A patch that mixes helices with loops poses a twofold chemical problem: a binder has to cover greasy side chains while finding partners for the charges and backbone groups between them. Here that patch lies on the BRCT domain of DNA ligase from Mycobacterium leprae, and the binder is a nanobody.

Target: SVLPTCEGLTIVVTGSLAGFSRDDAKEAIVARGGKVAGSVSKKIAYVVVGDLPGYKYDKAVELGVPILNEDGFRLLLEQGPPVQQVVD

Starting nanobody: QVQLQESGGGLVQAGGSLRLSCAKSGRTSSPYDMGWFRQAPGKEREFVAAIRMSDGSTNYADSVKGRFTILRDKGMNTAYLQMNSLEPEDTAVYYCAAIILIRRAGLYRPFWGQGTQVTVSS

Co-folded model of the target and the binder:
Amino acid sequence: SVLPTCEGLTIVVTGSLAGFSRDDAKEAIVARGGKVAGSVSKKIAYVVVGDLPGYKYDKAVELGVPILNEDGFRLLLEQGPPVQQVVD
Amino acid sequence: QVQLQESGGGLVQAGGSLRLSCAKSGRTSSPYDMGWFRQAPGKEREFVAAIRMSDGSTNYADSVKGRFTILRDKGMNTAYLQMNSLEPEDTAVYYCAAIILIRRAGLYRPFWGQGTQVTVSS
Repeated sequence: SVLPTCEGLTIVVTGSLAGFSRDDAKEAIVARGGKVAGSVSKKIAYVVVGDLPGYKYDKAVELGVPILNEDGFRLLLEQGPPVQQVVD
Repeated sequence: QVQLQESGGGLVQAGGSLRLSCAKSGRTSSPYDMGWFRQAPGKEREFVAAIRMSDGSTNYADSVKGRFTILRDKGMNTAYLQMNSLEPEDTAVYYCAAIILIRRAGLYRPFWGQGTQVTVSS
């Protein structure tokens, strides 16, 4: 039951997610064609931030890497990257 | 719409001090952080300091710890960066950012100021 919504994406997950263990989040990404990395770089497609964001959150802002909370992560897994920019 | 107004940059001698100010306008009901990033010529932009506007918790780059202090005035939606013991290596354009959660997308989006030049002469 796997749409490849994360195909070609490398994703960093940091902090604690309410609905995913660390392993569950990794498995969800991999099952959908994505990769998980431990460090933020310009090649990262998304940083997923659980509670208490830290150094990786600041690094993502610094590098212009999109940052998702848990709700955004669920949307990514379900629908893939958004087609258009979401604004305030 | 969110707009940021920066002030406080300028020329200062090494060892001196400056205070940057950044005021956020525009409606937002979502939580947000404010912070500064800087970019020196020929270098990539780097994080300097951030403050959570709701509770005042702070984070600093290692290169500025002990010399820079970020403060907030929650009522005025304003953050301040007090820069002490300035060194020539602090010379850069300093950009204010407001990082706002876009709830329907689950996305944290930075909004950037225009930047203010800080120049530290020896």

Nothing is measured in a lab: all structures are predicted, and each effect is judged from the computed interface. Numbering is sequential along each chain, with no antibody scheme.

Initially, the nanobody's CDR3 loop lies along target residues I67 to N69, while its framework meets the target's D58, V61 and E62. Each variant is built on the best design so far, called the template.

## A hydroxyl at 99

What does D55G+I99T+R103S do? Predicted binding is reduced. In CDR3, I99 rests against the target's Y57 and V61, whereas threonine only hydrogen-bonds to Y57, possibly a poor trade for nonpolar cover. S103 gains a bond to the target's V83 backbone, position 55 has no steady contact either way, and the nanobody shifts.

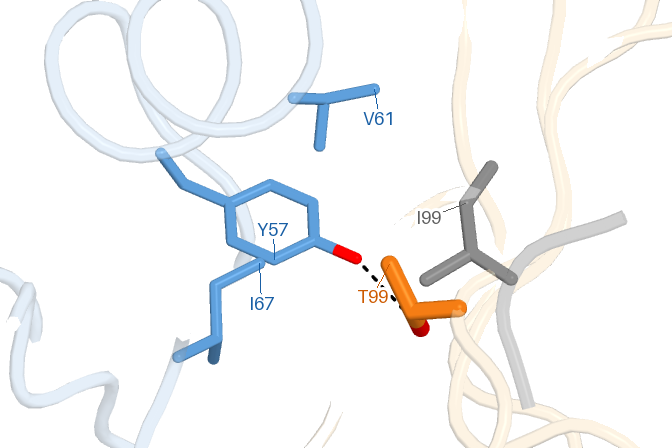
I99T beside target Y57, V61 and I67, with the old side chain gray, the new one orange and target residues blue. Only one of the repeated predictions is pictured each time, with dashes for its possible hydrogen bonds; a bond that most other predictions lack is treated as absent in the text.

## Along CDR3

How does L101F+G106A+L107M fare? It scores far below the template, with no reliable placement on the target. In the template, G106 bonds backbone to backbone with target N69, L101 grazes that residue, and L107 lies against target L68. Added bulk may disturb this close approach.

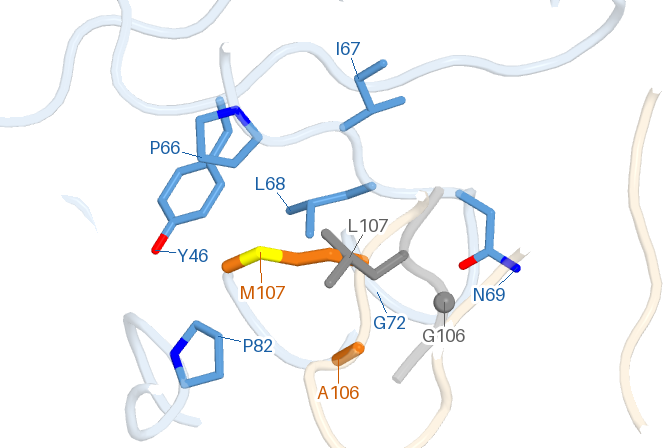
L107M and G106A near target I67, L68 and N69.

## Serine and tryptophan

What about G106S+Y108W? Predicted affinity decreases sharply, and no convincing complex emerges. The template's Y108 nestles among target Y57, I67, L68 and N69, pairing its backbone with I67. Either enlarged residue could prevent the two backbones from meeting.

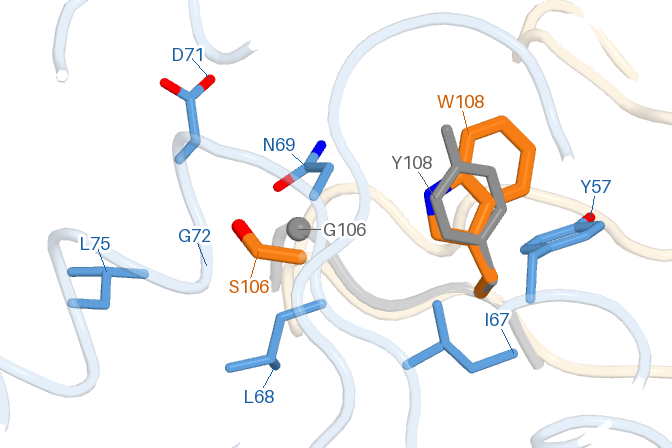
Y108W and G106S near target Y57 and I67 to N69.

## Two rings and a methionine

What follows from N59H+A105M+Y108F? The modelled interface improves, and this becomes the template. In CDR2, H59 keeps asparagine's hydrogen bond to target D58 and adds packing, a plausible benefit of a polar ring. M105 trades alanine's contact with target V86 for light touches on L68, G72 and L75. F108 holds target I67 to N69 but loses Y57. No single substitution can claim the gain.

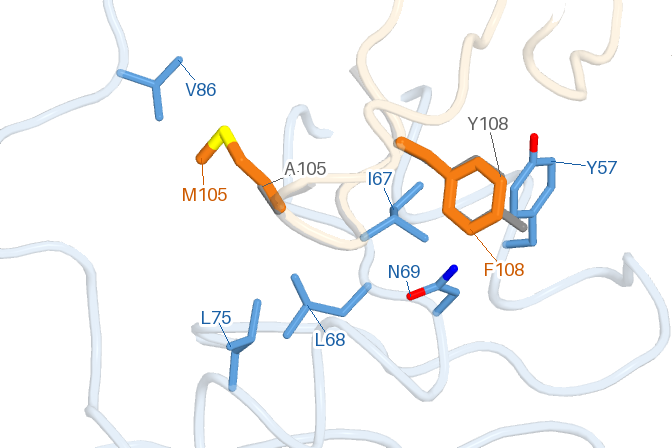
Y108F and A105M near target I67 to N69, L75 and V86.

## Threonine with two reversions

How does I99T+M105A+F108Y compare? It scores below the new template. Contacts at 105 and 108 stay the same, while T99 again swaps packing against target Y57 and V61 for a hydrogen bond, making it the likeliest suspect.

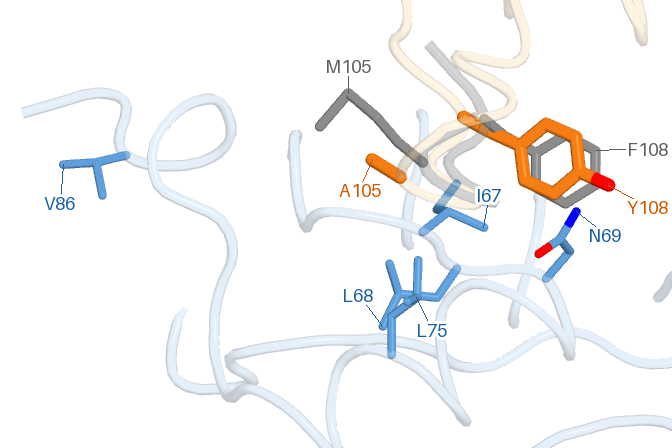
F108Y and M105A near target I67 to N69, L75 and V86.

## Three polar side chains

Does H59N+M105T+F108Y change anything? Yes, predicted affinity decreases. N59 still bonds to target D58 but lacks histidine's packing. That loss may matter, since positions 105 and 108 keep their partners.

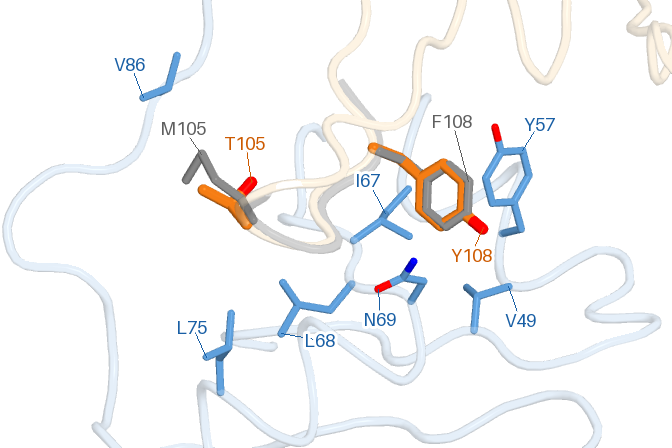
F108Y and M105T near target Y57, I67 to N69 and L75.

## CDR1 and CDR2

What happens with D33L+R52N? Predicted binding is greatly reduced, leaving the nanobody's position uncertain. Leucine cannot make the hydrogen bond that D33, in CDR1, forms with target Y57. R52, in CDR2, only brushes target P53, though its replacement could also contribute.

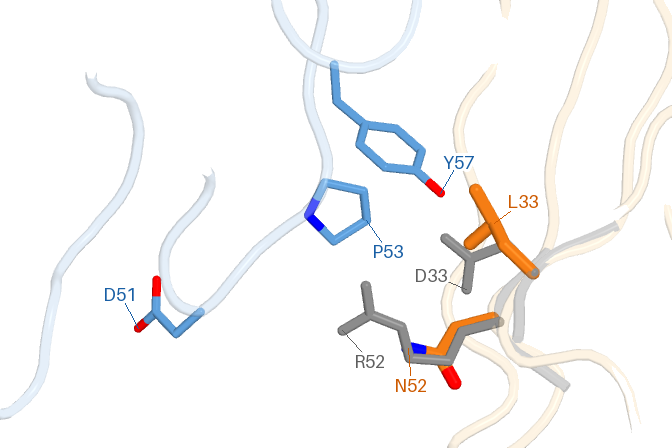
D33L and R52N, laid onto the template's pose, near target D51, P53 and Y57.

## A charge reversal

Where does H59N+M105A+R109E land? Far below the template. The nanobody moves, N59 loses hold of target D58, and A105 makes only glancing contacts. Neither arginine nor glutamate at CDR3 position 109 has a consistent partner, so contacts cannot explain any effect of charge.

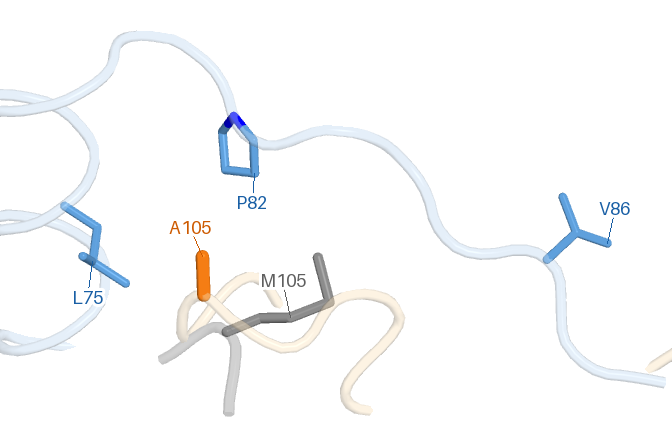
M105A near target L75, P82 and V86.

## An acid at 106

What does L101F+G106D+F108Y bring? The modelled interface deteriorates badly, with no dependable bound arrangement. Aspartate puts bulk and charge where glycine meets the backbone of target N69, a likely problem, although F101 may share the blame.

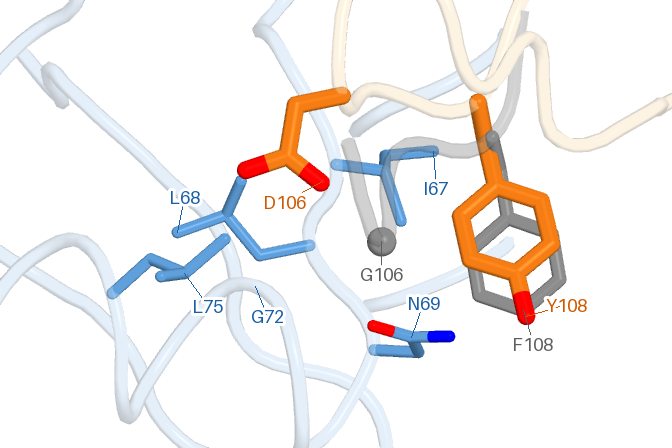
F108Y and G106D near target I67 to N69 and G72.

## Resizing three contacts

How about D33Y+I99V+F108W? Predicted affinity falls steeply. Y33 bonds to target D58 instead of Y57, V99 keeps target V61 but loses Y57, and W108 loses target L68. The nanobody shifts and sheds framework contacts, suggesting that the larger rings do not fit the original arrangement.

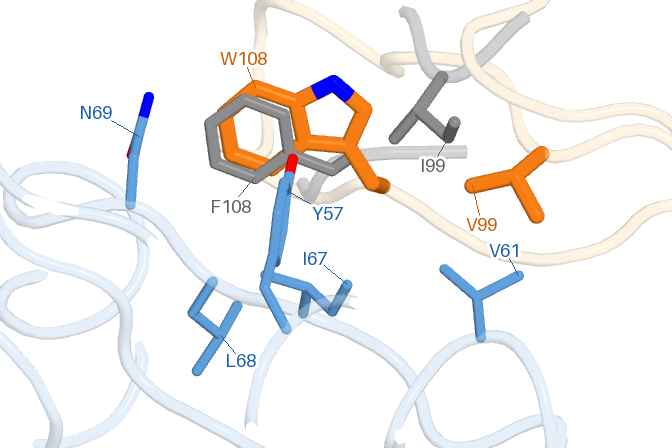
F108W and I99V near target Y57, V61 and I67 to N69.

## One carbon off, one on

What is the effect of I99V+G106A? A large drop in predicted binding. A106 skims several target residues but loses the backbone bond to N69, while V99 touches target I67 in place of V61 as the nanobody moves. Even a methyl group may be too much at 106, though valine's role is not separated.

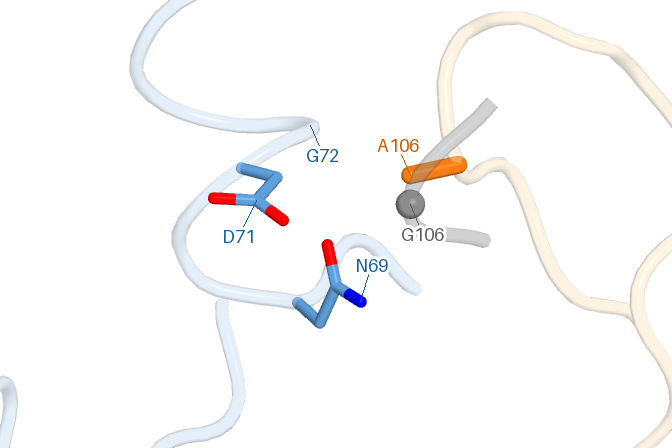
G106A near target N69, D71 and G72.

## Positions 59 and 109

How does H59N+R109E do? The modelled interface deteriorates. N59 retains the bond to target D58 without the packing, and E109 finds no steady partner. The loss is milder than when M105A accompanies this pair, suggesting that methionine helps despite its light contacts.

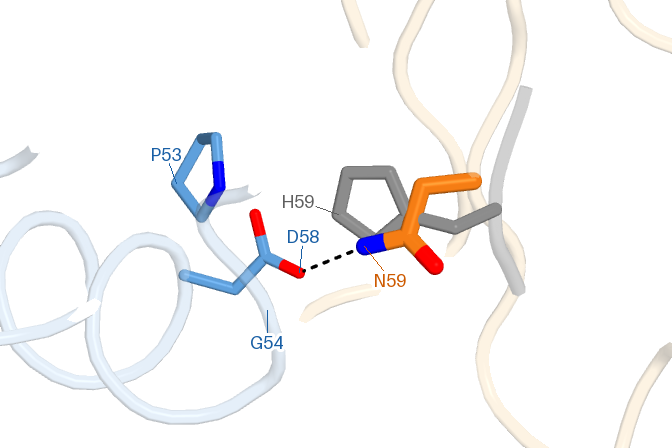
H59N near target P53, G54 and D58.

## Branched side chains

What comes of G106T+F108L? It scores far below the template. Both backbone bonds survive, and T106 adds contacts with target D71 and G72. However, L108 loses the ring's packing against target L68 and N69, and the nanobody shifts. Those backbone bonds alone seem insufficient.

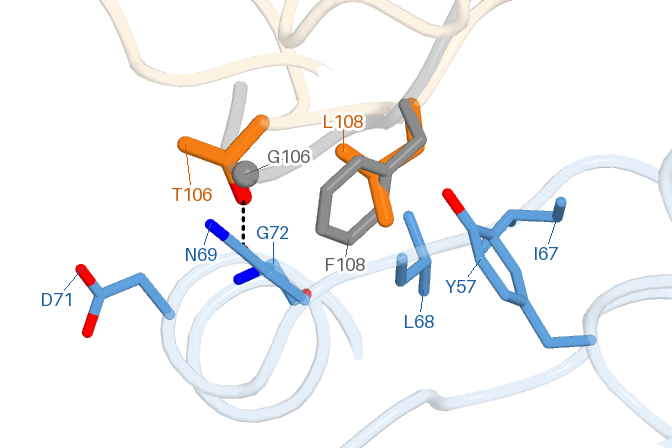
G106T and F108L near target I67 to N69, D71 and G72.

## Moving the rings

What does H59L+L107W+F108M yield? Predicted binding is much weaker, and no trustworthy placement is found. Leucine cannot replace histidine's hydrogen bond to target D58, tryptophan may crowd target L68, and methionine removes the flat ring at 108. Any of these could contribute.

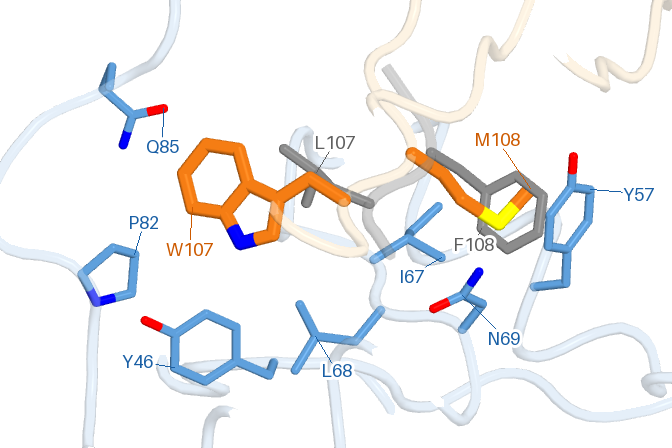
F108M and L107W near target Y46 and I67 to N69.

## An amide at 105

Does M105Q+F108Y make a difference? Predicted binding is essentially unchanged, so the template stays. Glutamine grazes target L68, G72 and L75 as methionine does, and tyrosine preserves phenylalanine's contacts. Similar length and shape may be enough here.

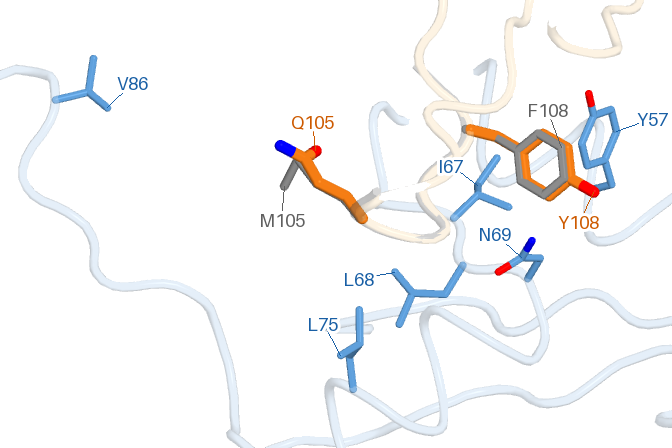
F108Y and M105Q near target I67 to N69, L75 and V86.

## Two CDR3 arginines

How does R104G+R109P turn out? Predicted affinity decreases greatly, and the complex cannot be modelled with confidence. The template's R104 only brushes target L75 and R109 has no steady partner, so contacts explain little. Glycine's flexibility, proline's rigidity or the lost charges might be responsible.

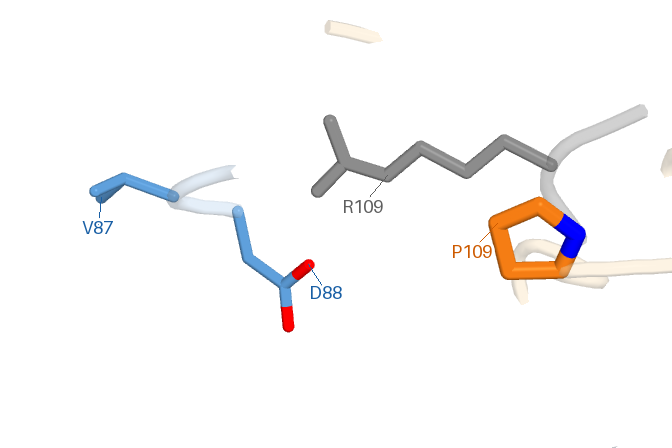
R109P, laid onto the template's pose, near target V87 and D88.

## Related side chains

What results from D33N+R104K+F108I? The modelled interface deteriorates severely. N33 still bonds to target Y57, and K104 still grazes target L75. I108, like leucine earlier, holds target I67 but loses L68 and N69, again hinting that the ring matters.

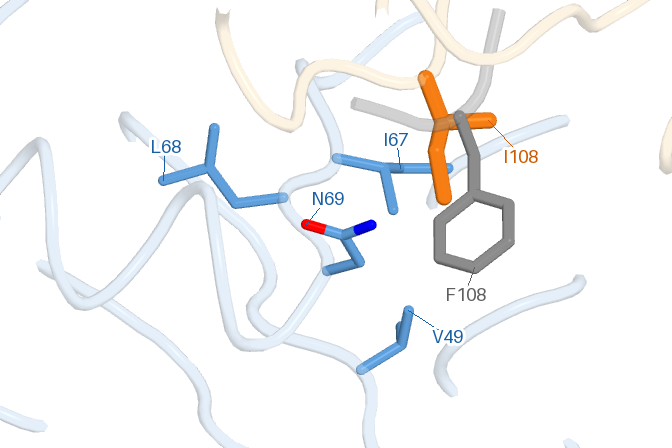
F108I near target V49 and I67 to N69.

## Leucine in CDR2

What does R52L+F108Y do? Predicted binding is improved, and this becomes the template. Where arginine merely brushes target P53, leucine settles against both P53 and Y57, whose rings suit a nonpolar neighbour. Y108 keeps phenylalanine's contacts, so L52 is the likelier cause, although it is not tested alone.

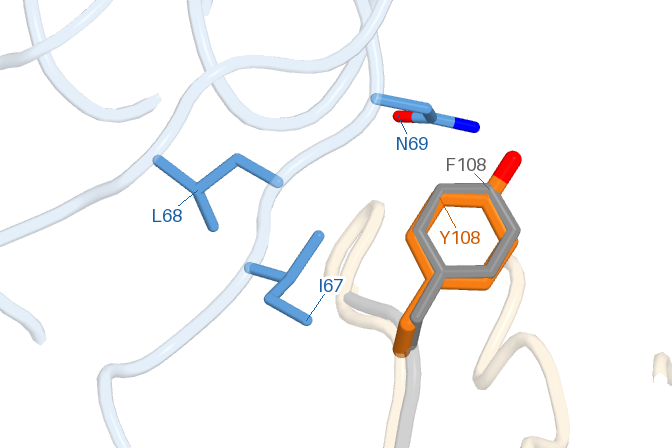
F108Y near target I67, L68 and N69.

## What this target wants

The best design carries R52L+N59H+A105M, with position 108 back at its original tyrosine. It scores far above the start, and its interface is confidently predicted.

Final nanobody: QVQLQESGGGLVQAGGSLRLSCAKSGRTSSPYDMGWFRQAPGKEREFVAAILMSDGSTHYADSVKGRFTILRDKGMNTAYLQMNSLEPEDTAVYYCAAIILIRRMGLYRPFWGQGTQVTVSS

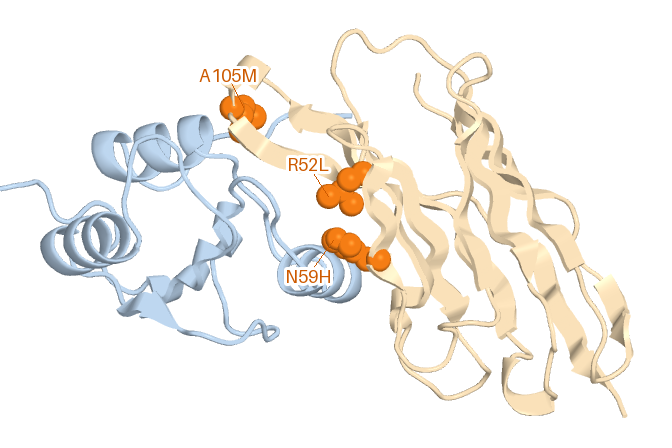
The final complex, with the target pale blue, the binder pale orange and side chains that differ from the start as orange spheres.

The predictions favor a CDR3 that pairs its backbone with target I67 and N69, using glycine at 106 and phenylalanine or tyrosine at 108, with leucine between them. Around the target's Y57, D58 and V61, they favor isoleucine at 99, leucine at 52, a small hydrogen-bonding aspartate at 33, and histidine at 59 to both bond and pack. A long side chain, methionine or glutamine, appears to suit 105. The binder's framework residues F37, E44, R45, F47 and W112 also make contacts but are never varied.

The predictions argue against any side chain at 106, tryptophan or a non-aromatic residue at 108, a smaller residue at 99, and replacing D33 or R109. Since the substitutions all come in groups, these preferences remain inferences.